# Reworking a minibinder against tRNA 2-thiouridine synthesizing protein B

The target, from Leminorella: MLHTLTHSFIHTDVDALQRTVQRGDALLLIQDGVIGATVKSLSLEAVVEKGITVYALREDLDARGLLSRVVEGVTVVDYSGFVDLSEDYYPQMVW

The starting design, a 63-residue minibinder: PPPPEVRPLYFEVIDDIIRLVVRKVLEVIEEGEEAGEEEIEEVAEAIESAIETIGRLLRLIFN

The two are predicted to dock like this:
């Protein structure tokens, strides 16, 4: 399953997210959610420790001046990669 | 096909792609003769990629 966040972790129900995500899922950060790719938070670490791959959208990072601040463990993808993930990790859920 | 609650996100992403491409084109137009050949080619490539990506998103929405 693809879990898509459009808000930062502070504005996201991270407890519900943690209960729902499973190994083999992917987490995709887009729009304001890309802010979560720039901080080594407990929420980010917990997701990665479950074996979930975390992605962030290049274009949204670039628009916010954050492209150089992406922390280790987050994979940057472009719009084409967004579609690849949406096809590969069916179904998709928006938080 | 994607869940109904995901379709609004795909339309938002299409809008974001269009806005980005329009911004790139307007930047080249504003530069005029100062725009380099490489810069113009990069915008052309961005347009082609955007058309392809939007087409893929539309297929996800409607198929």
């Amino acid at each position: 399953m693809l879990h898509t966040l459009t808000h930062s972790f502070i504005h996201t129900d991270v407890d519900a997210l943690q209960r729902t995500v499973q190994r083999g899922d992917a987490l995709l950060l887009i729009q304001d959610g890309v802010i979560g790719a720039t901080v080594k938070s407990l929420s980010l670490e917990a997701v990665v420790e479950k074996g979930i791959t975390v992605y962030a959208l290049r274009e949204d990072l670039d628009a916010r001046g954050l492209l150089s601040r992406v922390v280790e463990g987050v994979t940057v993808v472009d719009y084409s990669g967004f579609v690849d993930l949406s096809e590969d990790y069916y179904p998709q859920m928006v938080w | 096909p994607p869940p109904p609650e995901v379709r609004p996100l795909y339309f938002e992403v299409i809008d974001d792609i269009i806005r980005l491409v329009v911004r790139k084109v307007l930047e080249v137009i504003e530069e005029g003769e100062e725009a380099g050949e490489e810069e113009i080619e990069e915008v052309a490539e961005a347009i082609e990629s955007a058309i392809e990506t939007i087409g893929r998103l539309l297929r996800l929405i409607f198929n």

The site centers on a target helix that presents Y79, F82 and V83, with target I30 and V94 extending the hydrophobic surface. Around it lie the target's polar Q31 and Q92 and two acidic patches: E59, D60 and D62 in one, D84 and E87 in the other. The binder meets this site with two helices.

All structures and binding effects here are model predictions, and experiments might show otherwise. Each candidate is compared with the parent sequence, the best design so far.

## I to S at position 17, R to N at position 19

Both replacements fall in the binder's first helix, where I17 rests against target Y79 and R19 has no lasting target contact.

Bottom line on this pair: much poorer predicted binding. The candidate cannot be placed reliably on the target, so contacts offer no explanation. Serine and asparagine both favor helices less than the residues they replace, which may matter in combination.

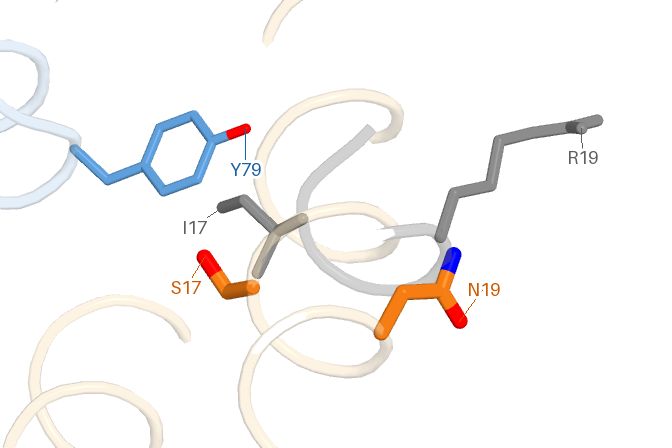
I to S at position 17 and R to N at position 19 with target Y79, showing old side chains in gray, new ones in orange and the target in blue. The close-ups each come from a single predicted structure, whose polar contacts are dashed; the discussion ignores those that don't recur across predictions.

## V to M at position 6, V to Q at position 13

On the binder's first helix, V6 touches target Q92, and V13 sits against target Y79 and F82.

In this variant, the binder's modelled hold on the target is far weaker. M6 shifts to target V94, Q13 keeps both aromatic neighbors, and binder L9 loses target T4. A long, polar glutamine may fit poorly against those rings, though methionine could share the blame.

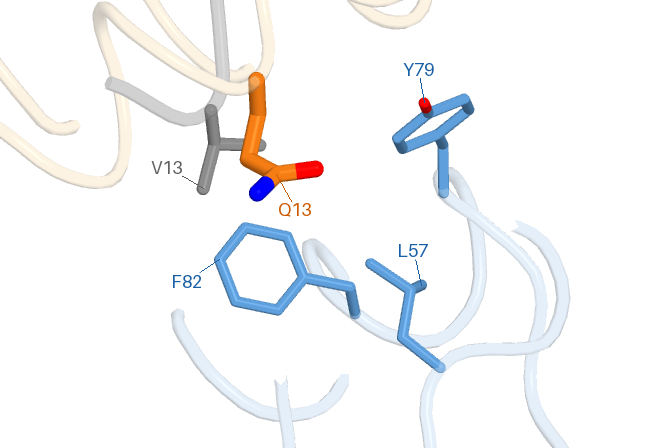
V to Q at position 13, with target L57, Y79 and F82.

## P to S at position 1, L to Y at position 20

The binder's terminal P1 makes a backbone hydrogen bond to target Y90. L20, in the first helix, only grazes target E59 and Y79.

The variant shows better predicted binding and becomes the parent sequence. S1 has no steady partner, but Y20 lies against target E59, D62 and Y79 and hydrogen-bonds to D62. Binder D16 gains hydrogen bonds to target Q31 and Y79, and binder K24 forms a salt bridge with target D62. Tyrosine's reach and hydroxyl plausibly suit this acidic edge, although neither replacement is tested alone.

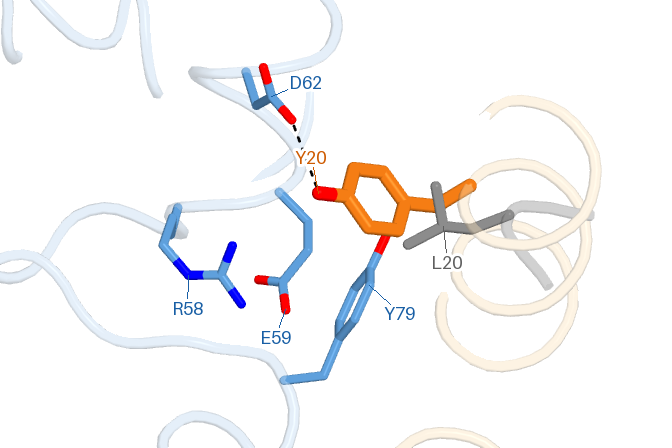
L to Y at position 20, with target R58, E59, D62 and Y79.

## L to K at position 9, D to M at position 16, L to E at position 60

Binder L9 nestles among target T4, I30, F82 and V94. D16 bonds to target Q31 and Y79, close to the like charge of target D60. On the second helix, L60 touches target E87.

Bottom line on these replacements: much poorer computed binding, with no dependable bound structure. Lysine probably brings charge into a largely hydrophobic patch, while glutamate may repel target E87.

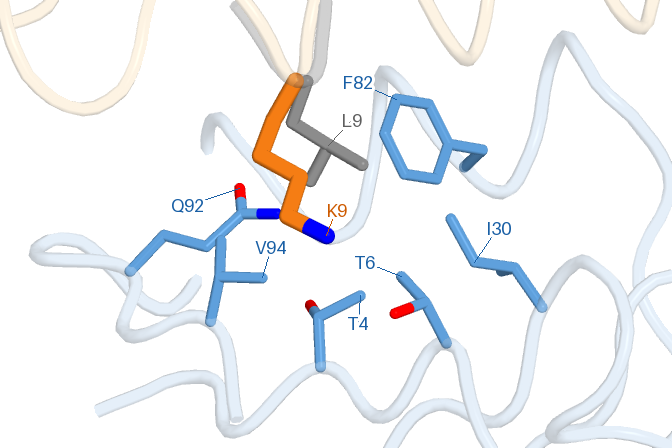
L to K at position 9, overlaid on the parent's pose, with target T4, I30, F82 and V94.

## Y to F at position 10, V to N at position 13, L to A at position 60

Binder Y10, in the first helix, contacts target F82 and S86 and hydrogen-bonds to target Q92. V13 meets target Y79 and F82, and L60 meets target E87.

The binder's hold is predicted to be far weaker, and its placement is uncertain. Each replacement removes something potentially useful: a hydroxyl at 10, hydrophobic character at 13 and bulk at 60.

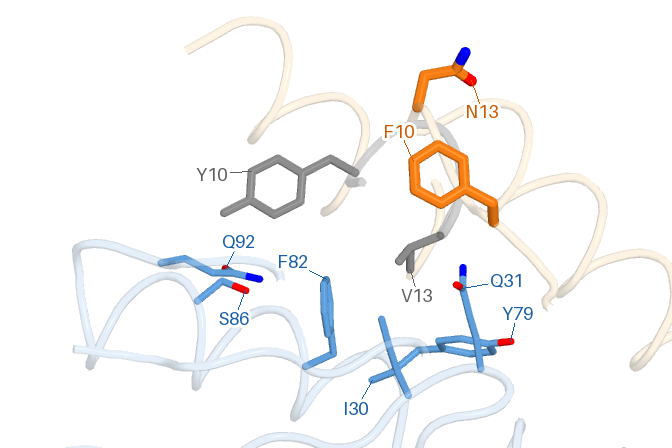
Y to F at position 10 and V to N at position 13, overlaid on the parent's pose, with target Y79, F82, S86 and Q92.

## Y to R at position 10, T to N at position 53

Binder Y10 engages target F82, S86 and Q92, while T53 leans on target Y79 from the second helix.

This candidate shows much poorer predicted binding. R10 finds no stable partner, and binder D16 loses its hydrogen bonds. N53 bonds to target S80 and touches target V83, and binder P4 and E5 pick up the target's M93 to W95 stretch. These gains apparently cannot make up for the losses, including the aromatic ring at 10.

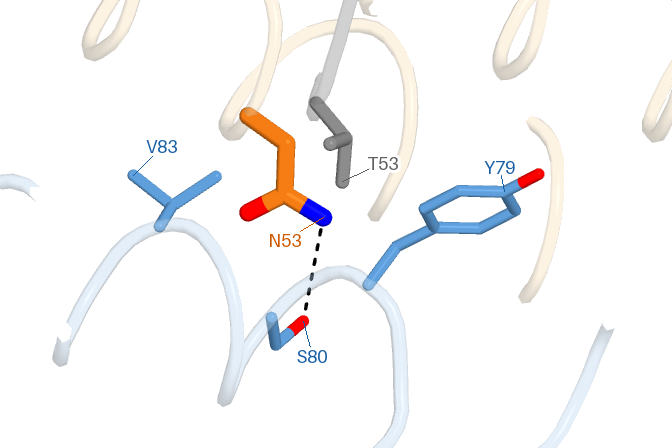
T to N at position 53, with target Y79, S80 and V83.

## P to S at position 2, V to L at position 13, K to L at position 24

Binder P2, in the opening loop, has no regular partner. V13 contacts target Y79 and F82, and K24, farther along the first helix, pairs with target D62.

Bottom line on this trio: much poorer modelled binding. L13 still meets both rings, but S2 and L24 make no steady contacts. The salt bridge disappears, and binder L9, Y10 and D16 lose target T4, S86 and Q31, respectively, despite new contacts nearby. Leucine's different shape at 13 may nudge the helix out of position.

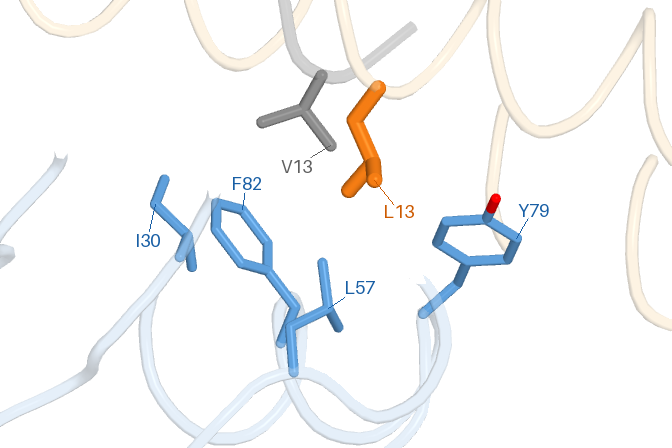
V to L at position 13, with target I30, L57, Y79 and F82.

## D to N at position 16, T to I at position 53

Binder D16 bonds to target Q31 and Y79 near the acidic target D60. T53 also touches target Y79.

In this variant, the computed hold is far weaker. I53 contacts target Y79 and S80, but N16 merely brushes that tyrosine, and binder Y20 loses much of its packing and its hydrogen bond. Any relief from charge repulsion seems outweighed by the disrupted network, which either replacement could cause.

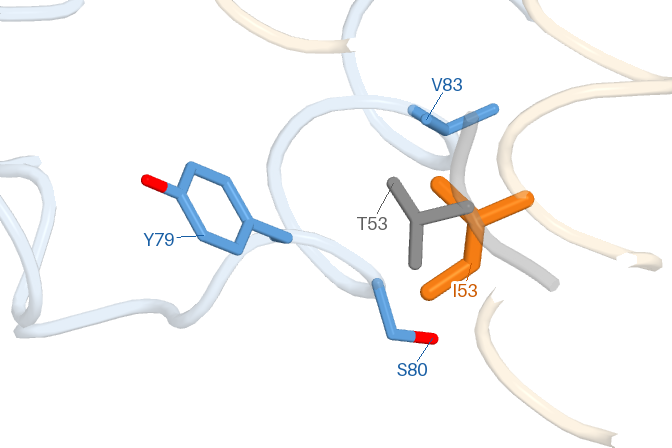
T to I at position 53, with target Y79, S80 and V83.

## L to I at position 9, K to R at position 24, L to Q at position 57

Binder L9 occupies the patch around target I30, and K24 pairs with target D62. The binder's L57, on the second helix, covers target F82 and V83.

The variant shows much poorer predicted binding, and no convincing pose emerges. Polar glutamine facing a hydrophobic surface is a likely cause, though the two conservative replacements also change shape.

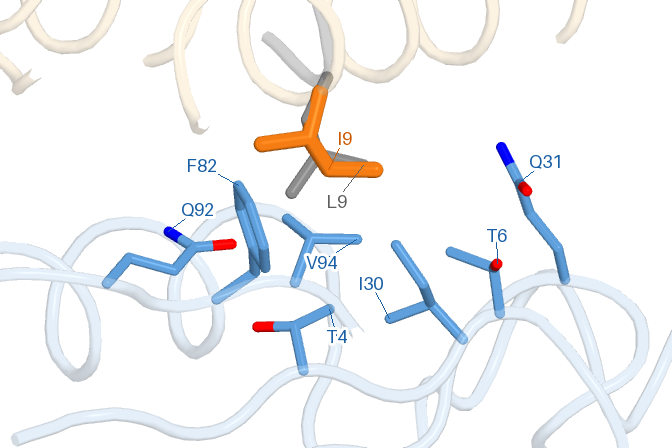
L to I at position 9, with target T4, I30, F82 and V94.

## P to F at position 2, Y to L at position 10, D to E at position 16

Binder P2 is unengaged, Y10 meets target F82, S86 and Q92, and D16 bonds to target Q31 and Y79.

Bottom line here: poorer expected binding. F2 reaches target Y90 and Q92, but L10 keeps only target F82. E16 retains target Q31 while losing the bond to Y79, and the polar links from binder Y20 and K24 to target D62 vanish. Extra loop contacts probably do not repay these losses along the helix.

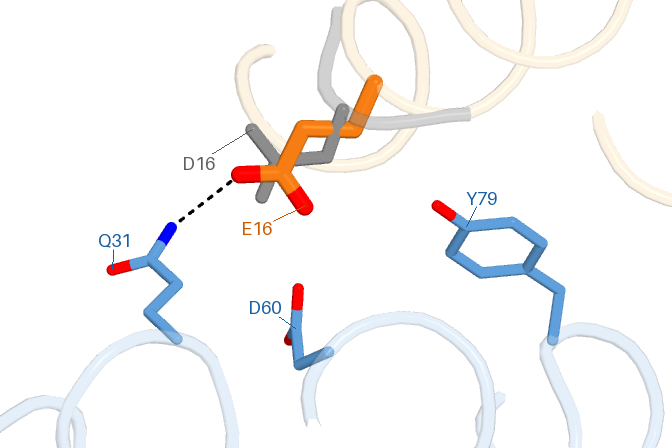
D to E at position 16, with target Q31, D60 and Y79.

## D to E at position 16, L to K at position 60

In the parent sequence, D16 links target Q31 and Y79, and L60 rests on target E87.

With these replacements, the predicted hold is far weaker. Yet E16 preserves both hydrogen bonds, and K60 adds a salt bridge to target E87. The cost may lie elsewhere: as binder P4 and E5 engage target M93 to W95, binder V6, L9 and Y10 lose their packing against target Q92, T4 and F82, respectively.

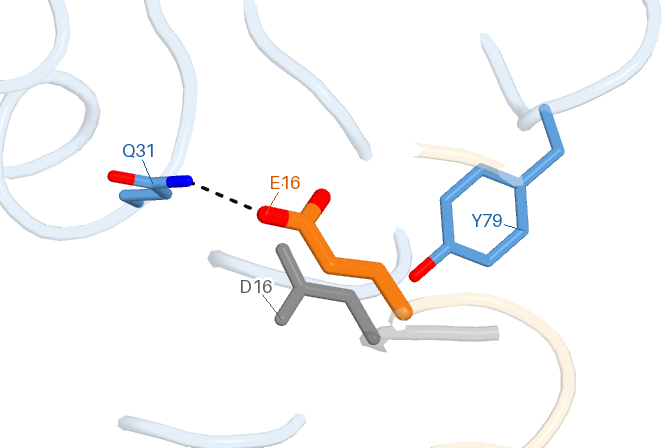
D to E at position 16, with target Q31 and Y79.

## Y to F at position 20, R to Q at position 23, L to F at position 57

Binder Y20 contacts target E59, D62 and Y79. R23, a turn later, touches target A63, and binder L57 covers target F82 and V83.

This candidate shows much poorer modelled binding. F57 keeps the same partners, but F20 and Q23 disengage, and binder D16 loses its hydrogen bonds. The bulkier residue at 57 may alter how the helices sit, with the missing hydroxyl and shorter side chain at 23 possibly contributing.

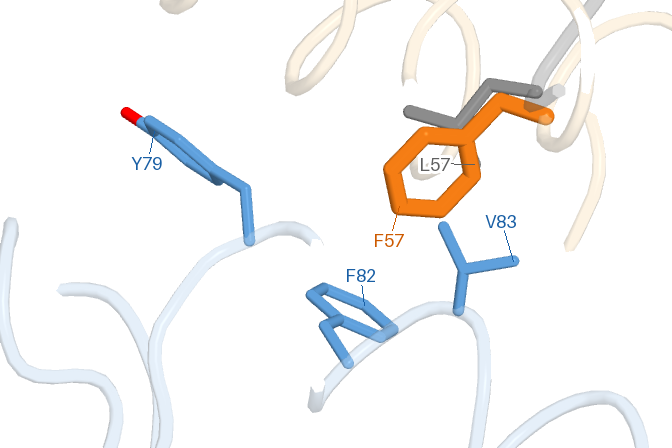
L to F at position 57, with target Y79, F82 and V83.

## S to D at position 1, R to P at position 23, L to F at position 57

Binder S1 has no steady partner, R23 touches target A63, and binder L57 lies on target F82 and V83.

Bottom line on this combination: poorer predicted binding. D1 and P23 make no lasting contacts, while F57 retains leucine's neighbors. Binder Y10 moves off target F82 and S86 toward Q92. Proline likely strains the first helix, and phenylalanine may crowd the interface.

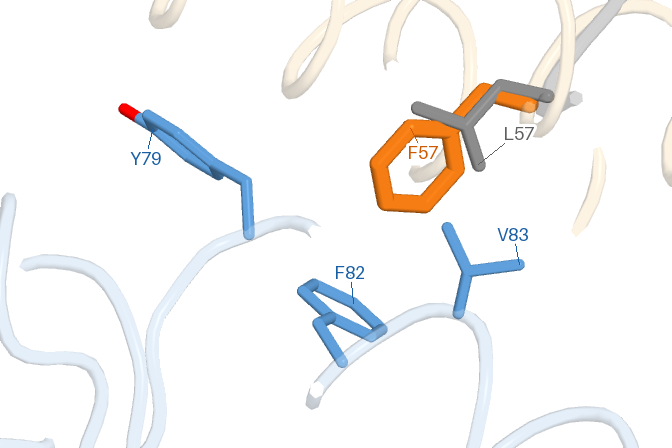
L to F at position 57, beside target Y79, F82 and V83.

## V to I at position 13, Y to L at position 20

Binder V13 sits against target Y79 and F82, while Y20 reaches target E59, D62 and Y79.

In this variant, the computed hold is about unchanged, and the parent sequence stays. I13 keeps both rings. L20 only skims target E59 and Y79, and the binder's D16 hydrogen bonds and K24 salt bridge disappear. Isoleucine, branched near the backbone like valine, may offset those losses, or that polar network may matter less than it appears.

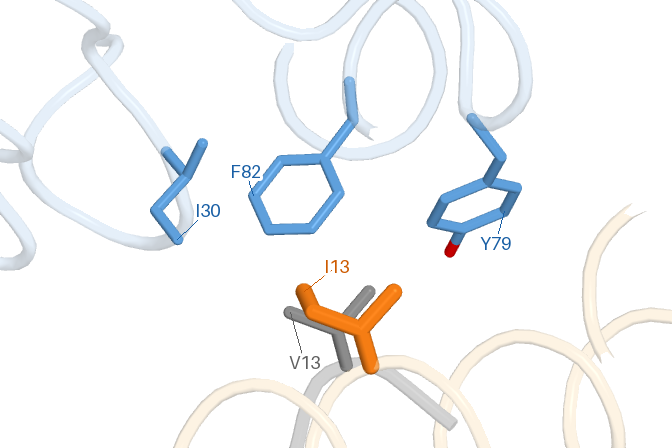
V to I at position 13, with target I30, Y79 and F82.

## P to A at position 8, I to S at position 17, S to I at position 49

Binder I17 touches target Y79. Neither P8 in the first helix nor S49 in the second has a steady target contact.

The variant shows better predicted binding and becomes the parent sequence. I49 now presses against target Y79, while S17 still touches that residue and adds a backbone hydrogen bond to it. A8 makes no lasting contact but may stabilize the helix by replacing proline. Serine at 17 also appeared in the much poorer first candidate, so its effect may depend on context or be masked by the accompanying replacements.

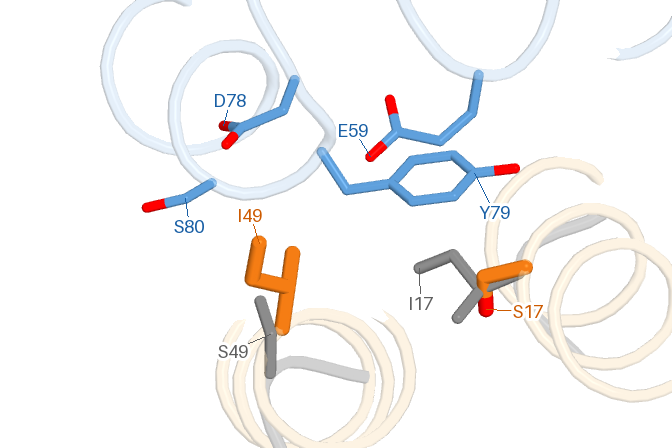
S to I at position 49 and I to S at position 17, with target E59, D78, Y79 and S80.

## E to G at position 33, E to R at position 41

Binder E33 lies in the connecting loop and E41 in the second helix, neither in regular contact with the target.

Bottom line on this pair: predicted binding is essentially unaffected, and the parent sequence stays. G33 and R41 also remain outside the interface, which probably explains the result.

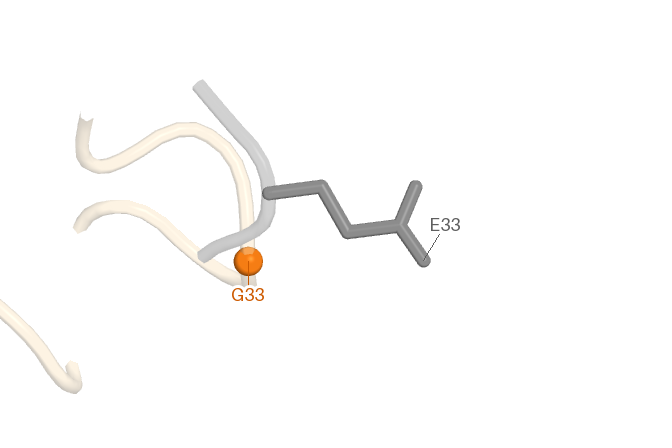
E to G at position 33, with no target residue close enough to draw.

## The final design

The best design carries P to S at position 1, P to A at position 8, I to S at position 17, L to Y at position 20 and S to I at position 49. It is predicted to bind far better than the start, with a confidently modelled interface.

Its sequence: SPPPEVRALYFEVIDDSIRYVVRKVLEVIEEGEEAGEEEIEEVAEAIEIAIETIGRLLRLIFN

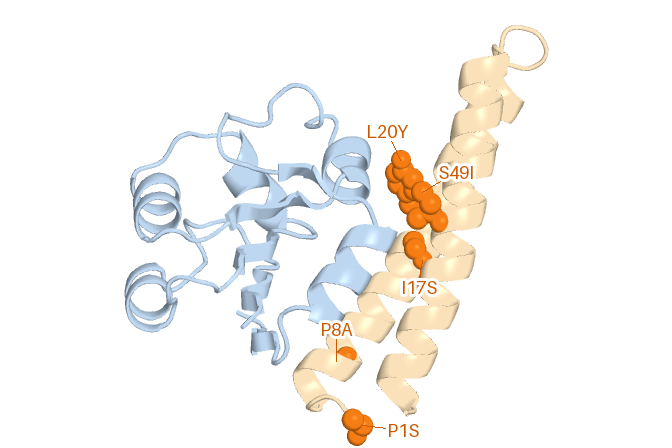
The final complex, with the target pale blue, the binder pale orange and side chains that differ from the start as orange spheres.

## What this target wants from a binder

The predictions favor closely fitted hydrophobic side chains over target I30, F82, V83 and V94: leucine at binder positions 9 and 57, tyrosine at 10, and valine or perhaps isoleucine at 13. Around target Y79, they favor serine at 17 together with isoleucine at 49 and threonine at 53, with alanine at 8 possibly supporting the helix.

At the polar edges, the favored design keeps binder E12 and D16 bonded to target Q31, binder R56 paired with target D84 and E87, and binder L60 against that same E87. Binder Y20 and K24 engage target D62, although a candidate with I13 does about as well without those links.

The predictions disfavor combinations that put polar or charged residues at binder positions 9, 13 or 57, replace Y10 or D16, enlarge 57, charge 60 or introduce proline into the first helix. Since the replacements all come in groups, these preferences are inferences, and a new contact is best judged alongside whatever it displaces.